The target was a putative quinol monooxygenase from Alphaproteobacteria.

Target sequence: MTQRDQLTAAEIRLIAIVQAKPGHEEAVADILKGAVELSRNEEGCLEYSLHRDREAAGRFVFIECWANADALAAHEQTAHFLHLGELLPQHIDGAVDILKLQSLY

Starting nanobody, numbered sequentially along the chain: QVQLQESGGGLVMTGGSLRLSCAVSGRTRIINEMAWFRQAPGKEREFVSGMYLYSGKTYSADSVKDRFTISRDKTKNTVYLQMNSLKPEDTAVYYCAAGGWFRTSPPYSEEAYAYWGQGTQVTVSS

Here is the predicted structure of the unmutated complex.
Amino acid sequence: MTQRDQLTAAEIRLIAIVQAKPGHEEAVADILKGAVELSRNEEGCLEYSLHRDREAAGRFVFIECWANADALAAHEQTAHFLHLGELLPQHIDGAVDILKLQSLY
Amino acid sequence: QVQLQESGGGLVMTGGSLRLSCAVSGRTRIINEMAWFRQAPGKEREFVSGMYLYSGKTYSADSVKDRFTISRDKTKNTVYLQMNSLKPEDTAVYYCAAGGWFRTSPPYSEEAYAYWGQGTQVTVSS
């Protein structure tokens, strides 16, 4: 078993999908960018990157990987995570959709 | 942290109308999503209608979408379910539920909601 295979078995991989309201796209982008460096500095953060959908300028995606469930739980208690929860709802359509992923290959 | 209190249930004749209320208190700033669920005797609890509080977007189960309307009073922490053209099969305990700004389950799933009320009985008689 490779090191990658063993880390994948313990890792929490997820996608967070954020849909901005029409006209709020840049406000959402700015809010989301503010969390990136702080999240990358957390213990147990293996990947944390922010992307904009090329075909839908108001759709943003975080691609994340956490070393284990405890690391993700700690992330959800950080000031920068809680700050997202205070700012985002007025600028987005719906809620942020989290897809926790299981690798098939 | 968040408390939900339903009211407005009761007995109503087939074809009648009823409005349920859900008062929300506590740390309401973390709430972005509200929904109504119902549980008929001997059945699993099922989704009825929901809304996103900041955007105002609403969604309803197909079985009620042209009869039930969810709404909120923006000056109060209160969400309503207006139920029209009631049928005997609408008889159930109705629950108010609340969720935050992110979720890992679809909005029609109980798992999407962290906070629940005690329920209010709606009985539709022939």
């Amino acid at each position: 078993m490779t090191q990658r295979d063993q880390l994948t078995a313990a890792e929490i991989r997820l996608i967070a999908i954020v849909q901005a309201k029409p006209g709020h796209e840049e406000a959402v982008a700015d809010i989301l960018k503010g969390a990136v460096e702080l999240s990358r500095n957390e213990e147990g953060c293996l990947e944390y990157s922010l992307h904009r959908d090329r075909e839908a300028a108001g759709r943003f995606v975080f691609i994340e990987c956490w070393a284990n469930a405890d690391a993700l739980a700690a992330h959800e208690q950080t000031a920068h995570f809680l700050h997202l929860g205070e700012l985002l709802p007025q600028h987005i359509d719906g809620a942020v959709d989290i897809l926790k992923l299981q690798s098939l290959y | 942290q968040v408390q939900l209190q339903e009211s407005g249930g009761g007995l109503v004749m087939t074809g009648g109308s009823l409005r349920l209320s859900c008062a929300v208190s506590g740390r309401t700033r973390i709430i972005n999503e509200m929904a109504w669920f119902r549980q008929a005797p001997g059945k699993e609890r099922e989704f009825v209608s929901g809304m996103y509080l900041y955007s105002g977007k609403t969604y309803s189960a197909d079985s009620v979408k042209d009869r039930f309307t969810i709404s909120r009073d923006k000056t109060k922490n209160t969400v309503y379910l207006q139920m029209n053209s009631l049928k005997p099969e609408d008889t159930a305990v109705y629950y108010c539920a609340a969720g935050g700004w992110f979720r890992t389950s679809p909005p029609y799933s109980e798992e999407a909601y962290a906070y629940w009320g005690q329920g209010t009985q709606v009985t539709v008689s022939s």

All structures and binding effects described here were computed, and would need confirmation by experiment.

Once R29M was introduced into CDR1, the predicted interaction persisted essentially unaltered. Arginine had only grazed target E86, and methionine did the same, so the positive charge seemed to contribute little. The starting design remained the parent, the best design so far, from which each mutant was made.

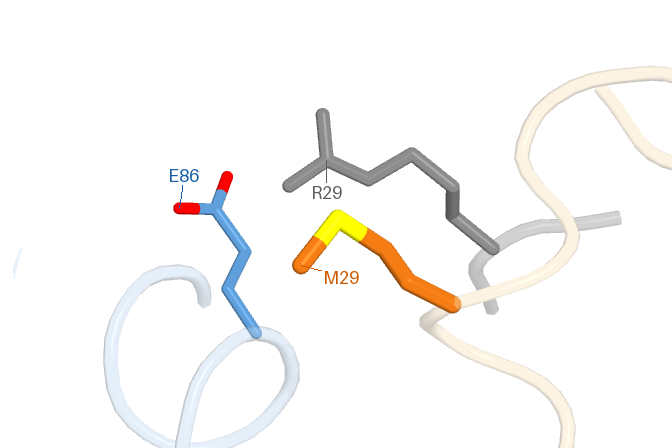
R29M beside target E86, with the old side chain in gray, the new one in orange and target residues in blue. Only one of the repeated predictions is pictured each time, with dashes for its possible hydrogen bonds; the discussion ignores those that don't recur across predictions.

Consider Y52L, in CDR2. Relative to the parent, the predicted affinity was lowered. Tyrosine had rested against target loop residues G94 and A95, but the mutant could not be placed reliably on the target. A branched leucine may have suited this surface less well than a flat ring, and the edit was discarded.

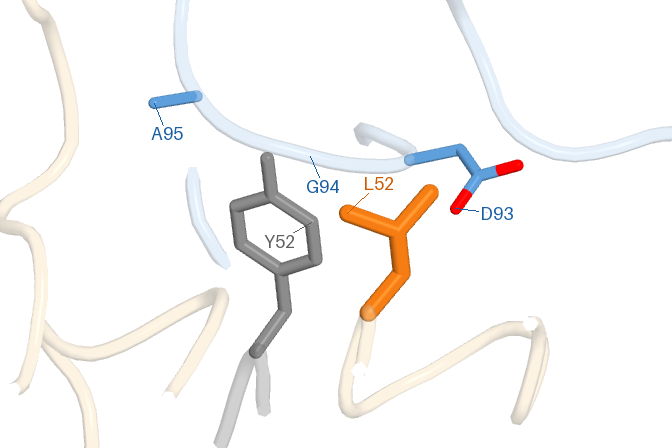
Y52L with target D93, G94 and A95.

In the calculations, S55N appeared to compromise binding and was not kept. This CDR2 serine had lain at the fringe of target K21 and I92, and the asparagine mutant had no dependable binding mode. The larger amide may have been hard to accommodate, though such faint contacts did not establish a cause.

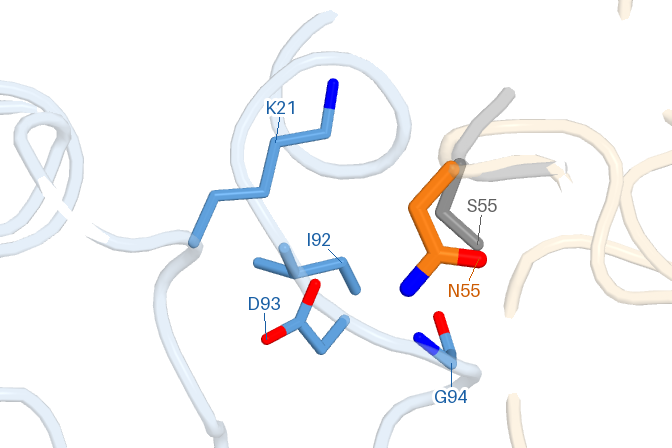
S55N, laid onto the parent's pose, with target K21, I92, D93 and G94.

With W101L introduced into CDR3, the modelled interaction stayed about as strong, and the parent stood. Tryptophan had covered a largely hydrophobic patch of target F81, L84, G85, L88 and V96. Leucine kept L88, V96 and the backbone hydrogen bond to V96, and took up P89, which binder N32 relinquished. Binder R103 also gained contact with target A95, so redistributed packing may have offset the lost ring.

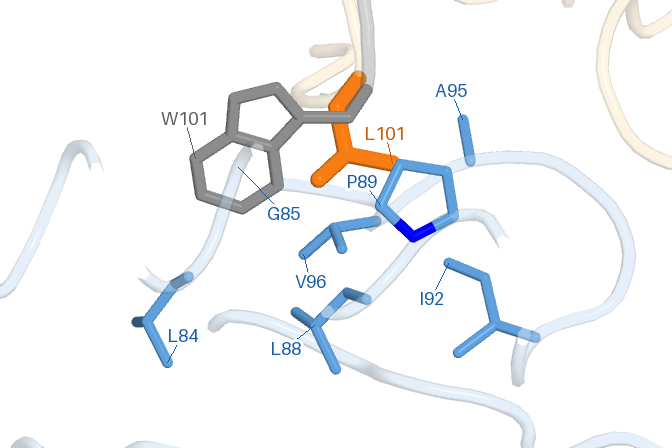
W101L with target L84, G85, L88, P89 and V96.

Consider R103K, also in CDR3. The predicted affinity fell sharply below the parent's, and the edit was rejected. Arginine had formed a salt bridge with target D97 while its backbone hydrogen-bonded to V96 and I98. Lysine preserved the charge yet gave no trustworthy complex, suggesting that the reach and hydrogen-bonding geometry of the guanidinium group mattered.

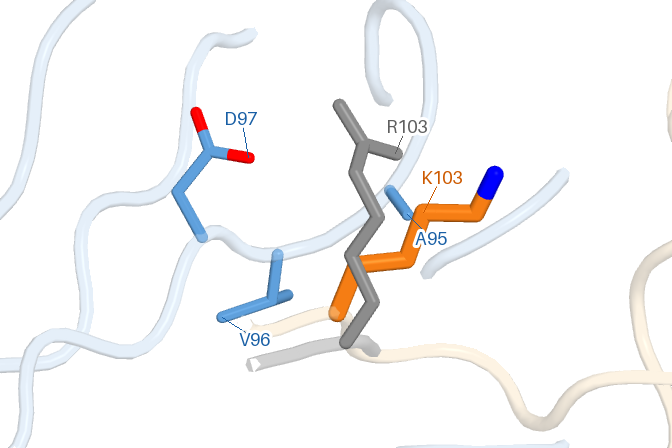
R103K with target A95, V96 and D97.

According to the predictions, W101F severely compromised binding and was dropped. The tryptophan's contacts, from target F81 to V96, gave way to an uncertain placement of the binder. Since leucine had been tolerated, neither aromatic character nor size alone explained this, and the precise shape of the side chain was a likelier factor.

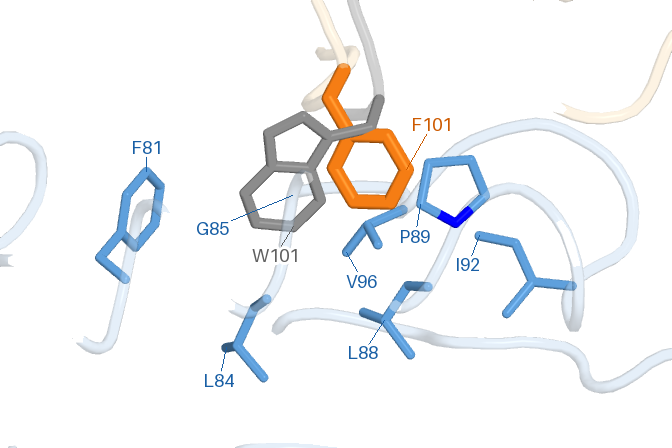
W101F with target F81, L84, G85, L88 and V96.

Once Y52A was introduced, the computed interaction was little changed, and the parent was retained. Alanine merely brushed target G94 where tyrosine had covered G94 and A95. Binder N32 and E33, however, now leaned on G94 and A95 respectively, and binder S55 hydrogen-bonded to target D93. A small residue perhaps allowed these neighbours to compensate in a way that leucine had not.

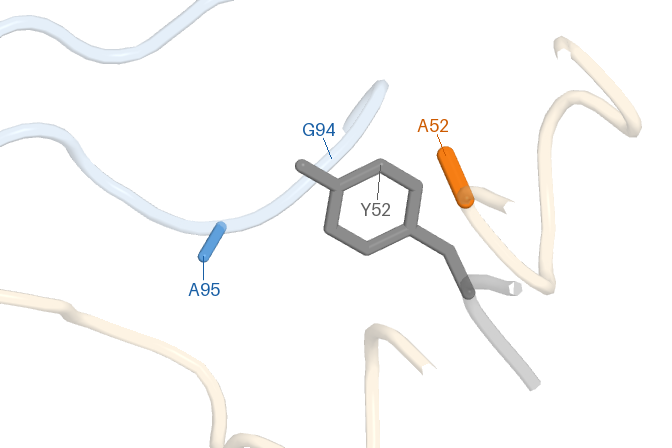
Y52A with target G94 and A95.

Consider W101Q. Relative to the parent, the expected affinity was greatly lowered, and no convincing arrangement of the two chains emerged. A polar amide was probably a poor substitute for tryptophan against target F81, L84 and L88, offering little in return for the water it would shed. The edit was set aside.

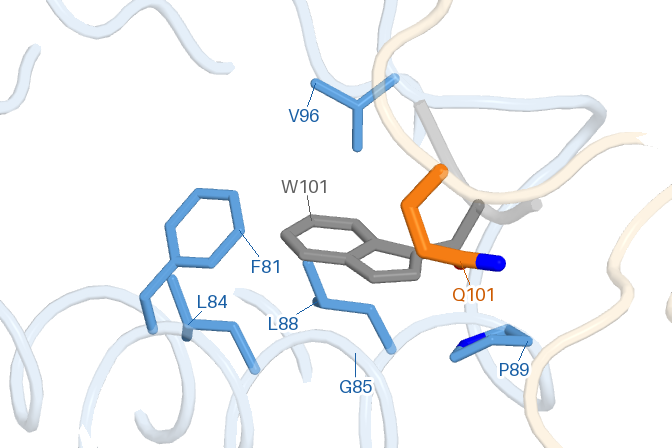
W101Q, laid onto the parent's pose, with target F81, L84, G85, L88 and V96.

In the models, F102R appeared to be neutral and was not carried forward. Arginine preserved this CDR3 phenylalanine's contacts with target F81, V96 and I98, presumably through its aliphatic stem, and added a salt bridge to E76. The new ion pair may only have repaid the cost of replacing a hydrophobic ring with a charge.

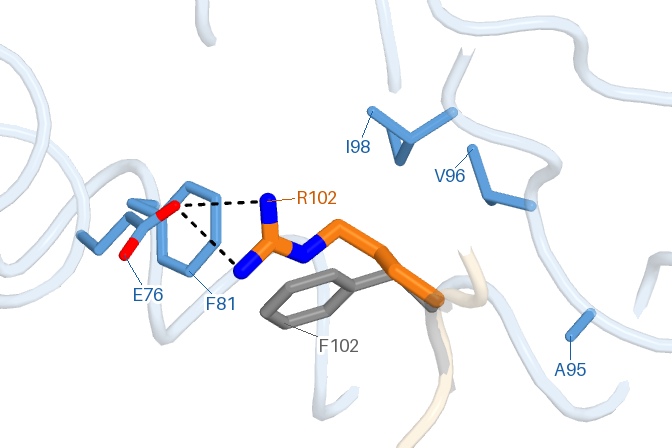
F102R with target E76, F81, V96 and I98.

When Y54V was introduced into CDR2, the predicted interaction weakened markedly. Tyrosine had lain against P89 and Q90 at the end of a target helix, whereas the valine mutant found no well-defined position. Valine may have failed to reproduce that packing or altered the binder's loop, and it was not adopted.

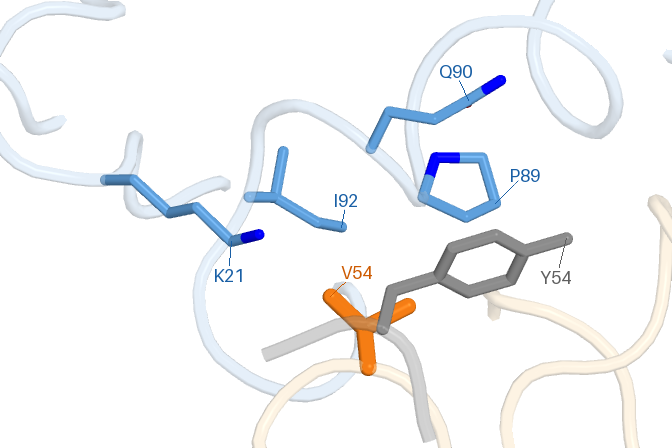
Y54V with target K21, P89, Q90 and I92.

Consider Y54L. The computed affinity was lower than the parent's, though less drastically than with valine, and this edit too was discarded. With the mutant's placement uncertain, hydrophobicity alone seemed insufficient to replace the tyrosine against target P89 and Q90.

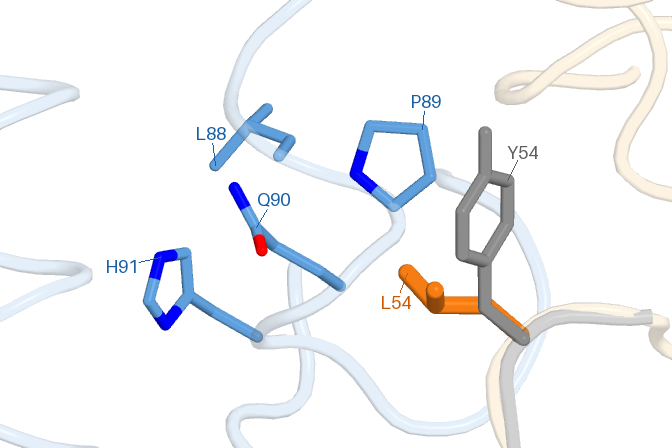
Y54L, laid onto the parent's pose, with target L88, P89, Q90 and H91.

By the calculations, Y54D appeared to compromise binding heavily, leaving the parent in place. Aspartate exchanged the ring that had met target P89 and Q90 for a short, charged group with little nonpolar surface to offer a proline. No reliable complex was available to confirm that reading.

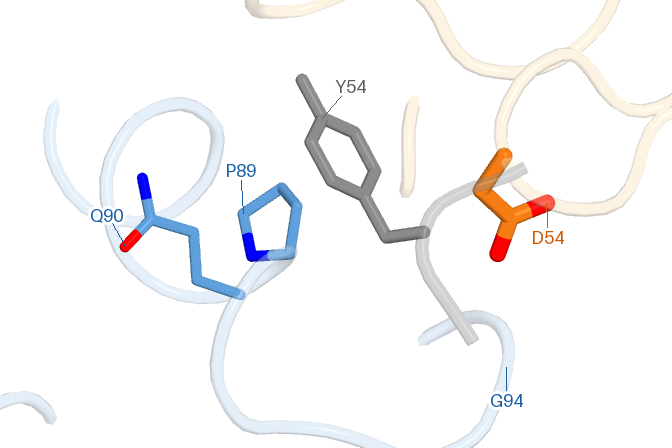
Y54D with target P89, Q90 and G94.

Once K57S was introduced into CDR2, the modelled interaction persisted much as before. Neither lysine nor serine touched the target consistently, which probably explained the indifference. The starting design remained the parent.

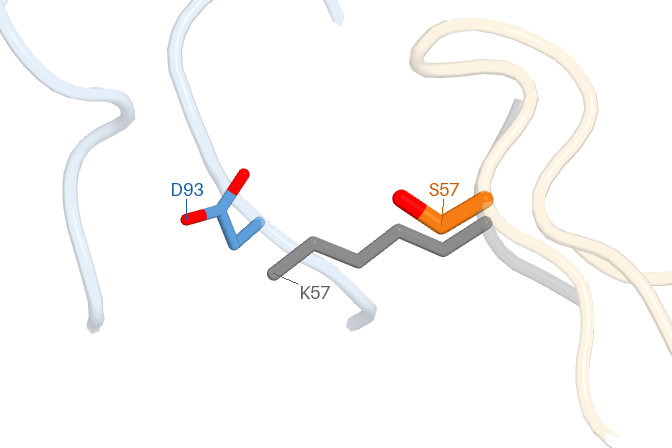
K57S near target D93.

Consider N32L, in CDR1. Relative to the parent, the predicted affinity was greatly raised. Asparagine had touched target P89 and hydrogen-bonded to the G94 backbone; leucine gave up that bond but nestled against P89, I92, G94 and A95. Nonpolar packing evidently suited this stretch, although the neighbours also shifted. Binder E33 gained contact with target G94 and a hydrogen bond to the A95 backbone, while binder Y54 left target P89 and Q90 for K21. This mutant became the parent.

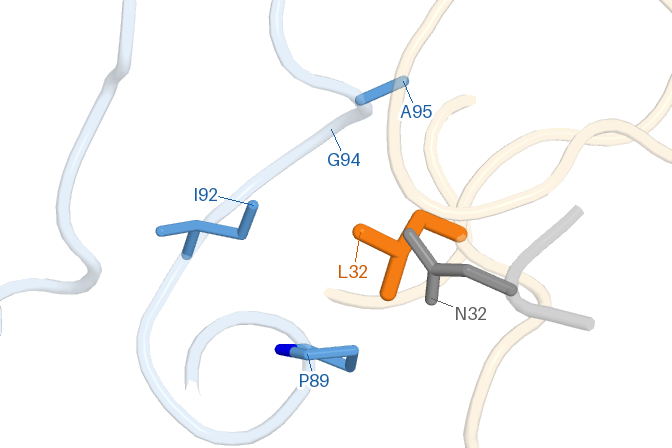
N32L with target P89, I92, G94 and A95.

According to the models, adding T104Y to CDR3 boosted binding. Threonine in the new parent had touched target strand residues I98 and K100. Tyrosine kept both and extended to helix residues L72 and E76, hydrogen-bonding to the latter. A long ring with a polar tip plausibly suited this mixed surface. Elsewhere, binder R103 gained target A95 and binder Y52 lost target G94. N32L+T104Y became the parent.

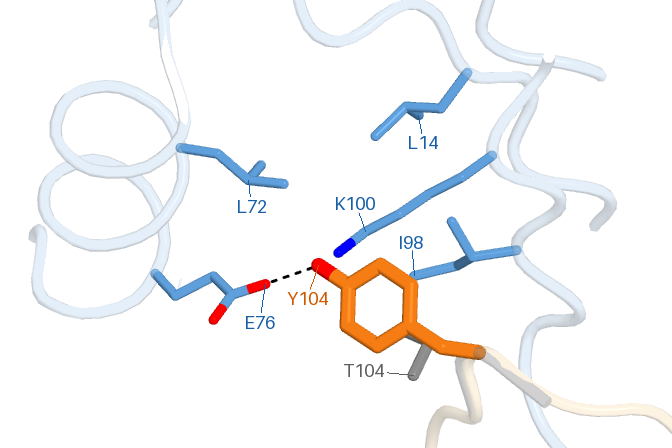
T104Y with target L14, L72, E76, I98 and K100.

Once G100D was introduced into CDR3, the predicted interaction weakened drastically, and the edit was rejected. Glycine had scarcely touched target A95, so lost contacts could not account for the mutant's ill-defined placement. Aspartate may instead have crowded or distorted the loop immediately ahead of binder residues 101 to 104.

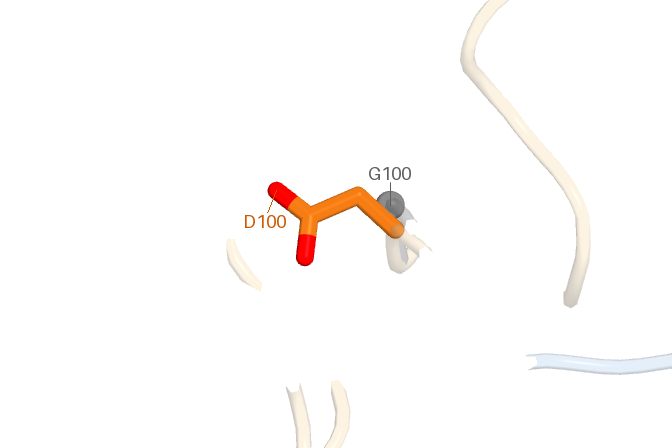
G100D, laid onto the parent's pose, with no target residue close enough to be drawn.

Consider Y54P. Relative to the parent, the predicted affinity was raised, and the edit was kept. Tyrosine had by now been resting on target K21 and D93, whereas proline met P89. Binder Y52 gained contacts with target I92 and G94 and a hydrogen bond to the P89 backbone, while binder L32 lost I92 and G94 and binder E33 lost G94. Proline's constrained backbone may have reshaped CDR2 in a way that valine, leucine and aspartate could not. Those edits had been made without N32L+T104Y, however, so the comparison was indirect.

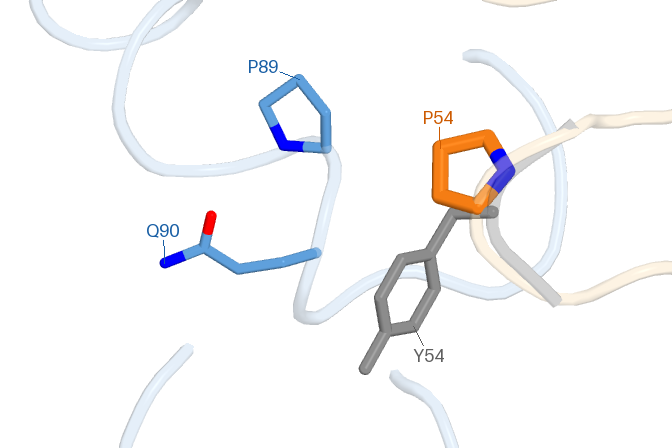
Y54P with target P89 and Q90, the old binder laid onto the new pose.

The best design overall was N32L+Y54P+T104Y, which had a well-defined modelled interface and was predicted to bind far better than the starting nanobody.

Final sequence: QVQLQESGGGLVMTGGSLRLSCAVSGRTRIILEMAWFRQAPGKEREFVSGMYLPSGKTYSADSVKDRFTISRDKTKNTVYLQMNSLKPEDTAVYYCAAGGWFRYSPPYSEEAYAYWGQGTQVTVSS

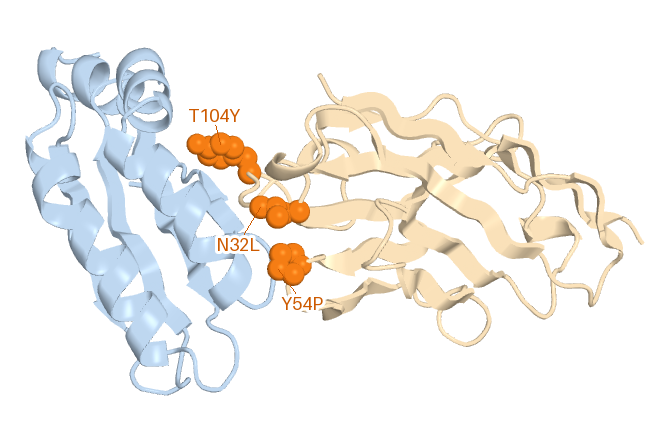
The final complex, with the target in pale blue, the binder in pale orange and the side chains that differ from the start as orange spheres.

The predictions favored a binder anchored by CDR3, its backbone hydrogen-bonded to target V96 and I98. Binder position 101 needed a suitably shaped hydrophobic residue, tryptophan or leucine, for the patch around target L88. Position 102 accepted phenylalanine or arginine against target F81, V96 and I98, position 103 called for arginine opposite target D97, and position 104 benefited from a tyrosine reaching target L72 and E76. Along the target's P89 to A95 segment, the models preferred leucine at binder position 32 and, with N32L+T104Y present, proline at 54, accompanied by tyrosine at 52 and serine at 55. The edits at binder positions 29 and 57 made little difference.

The substitutions to avoid, by these predictions, were aspartate for the binder's G100, phenylalanine or glutamine at 101, lysine at 103, leucine at 52, asparagine at 55, and valine, leucine or aspartate at 54. Several of these looked conservative, which suggested that this target favored a particular side-chain shape more than a general match in charge or hydrophobicity.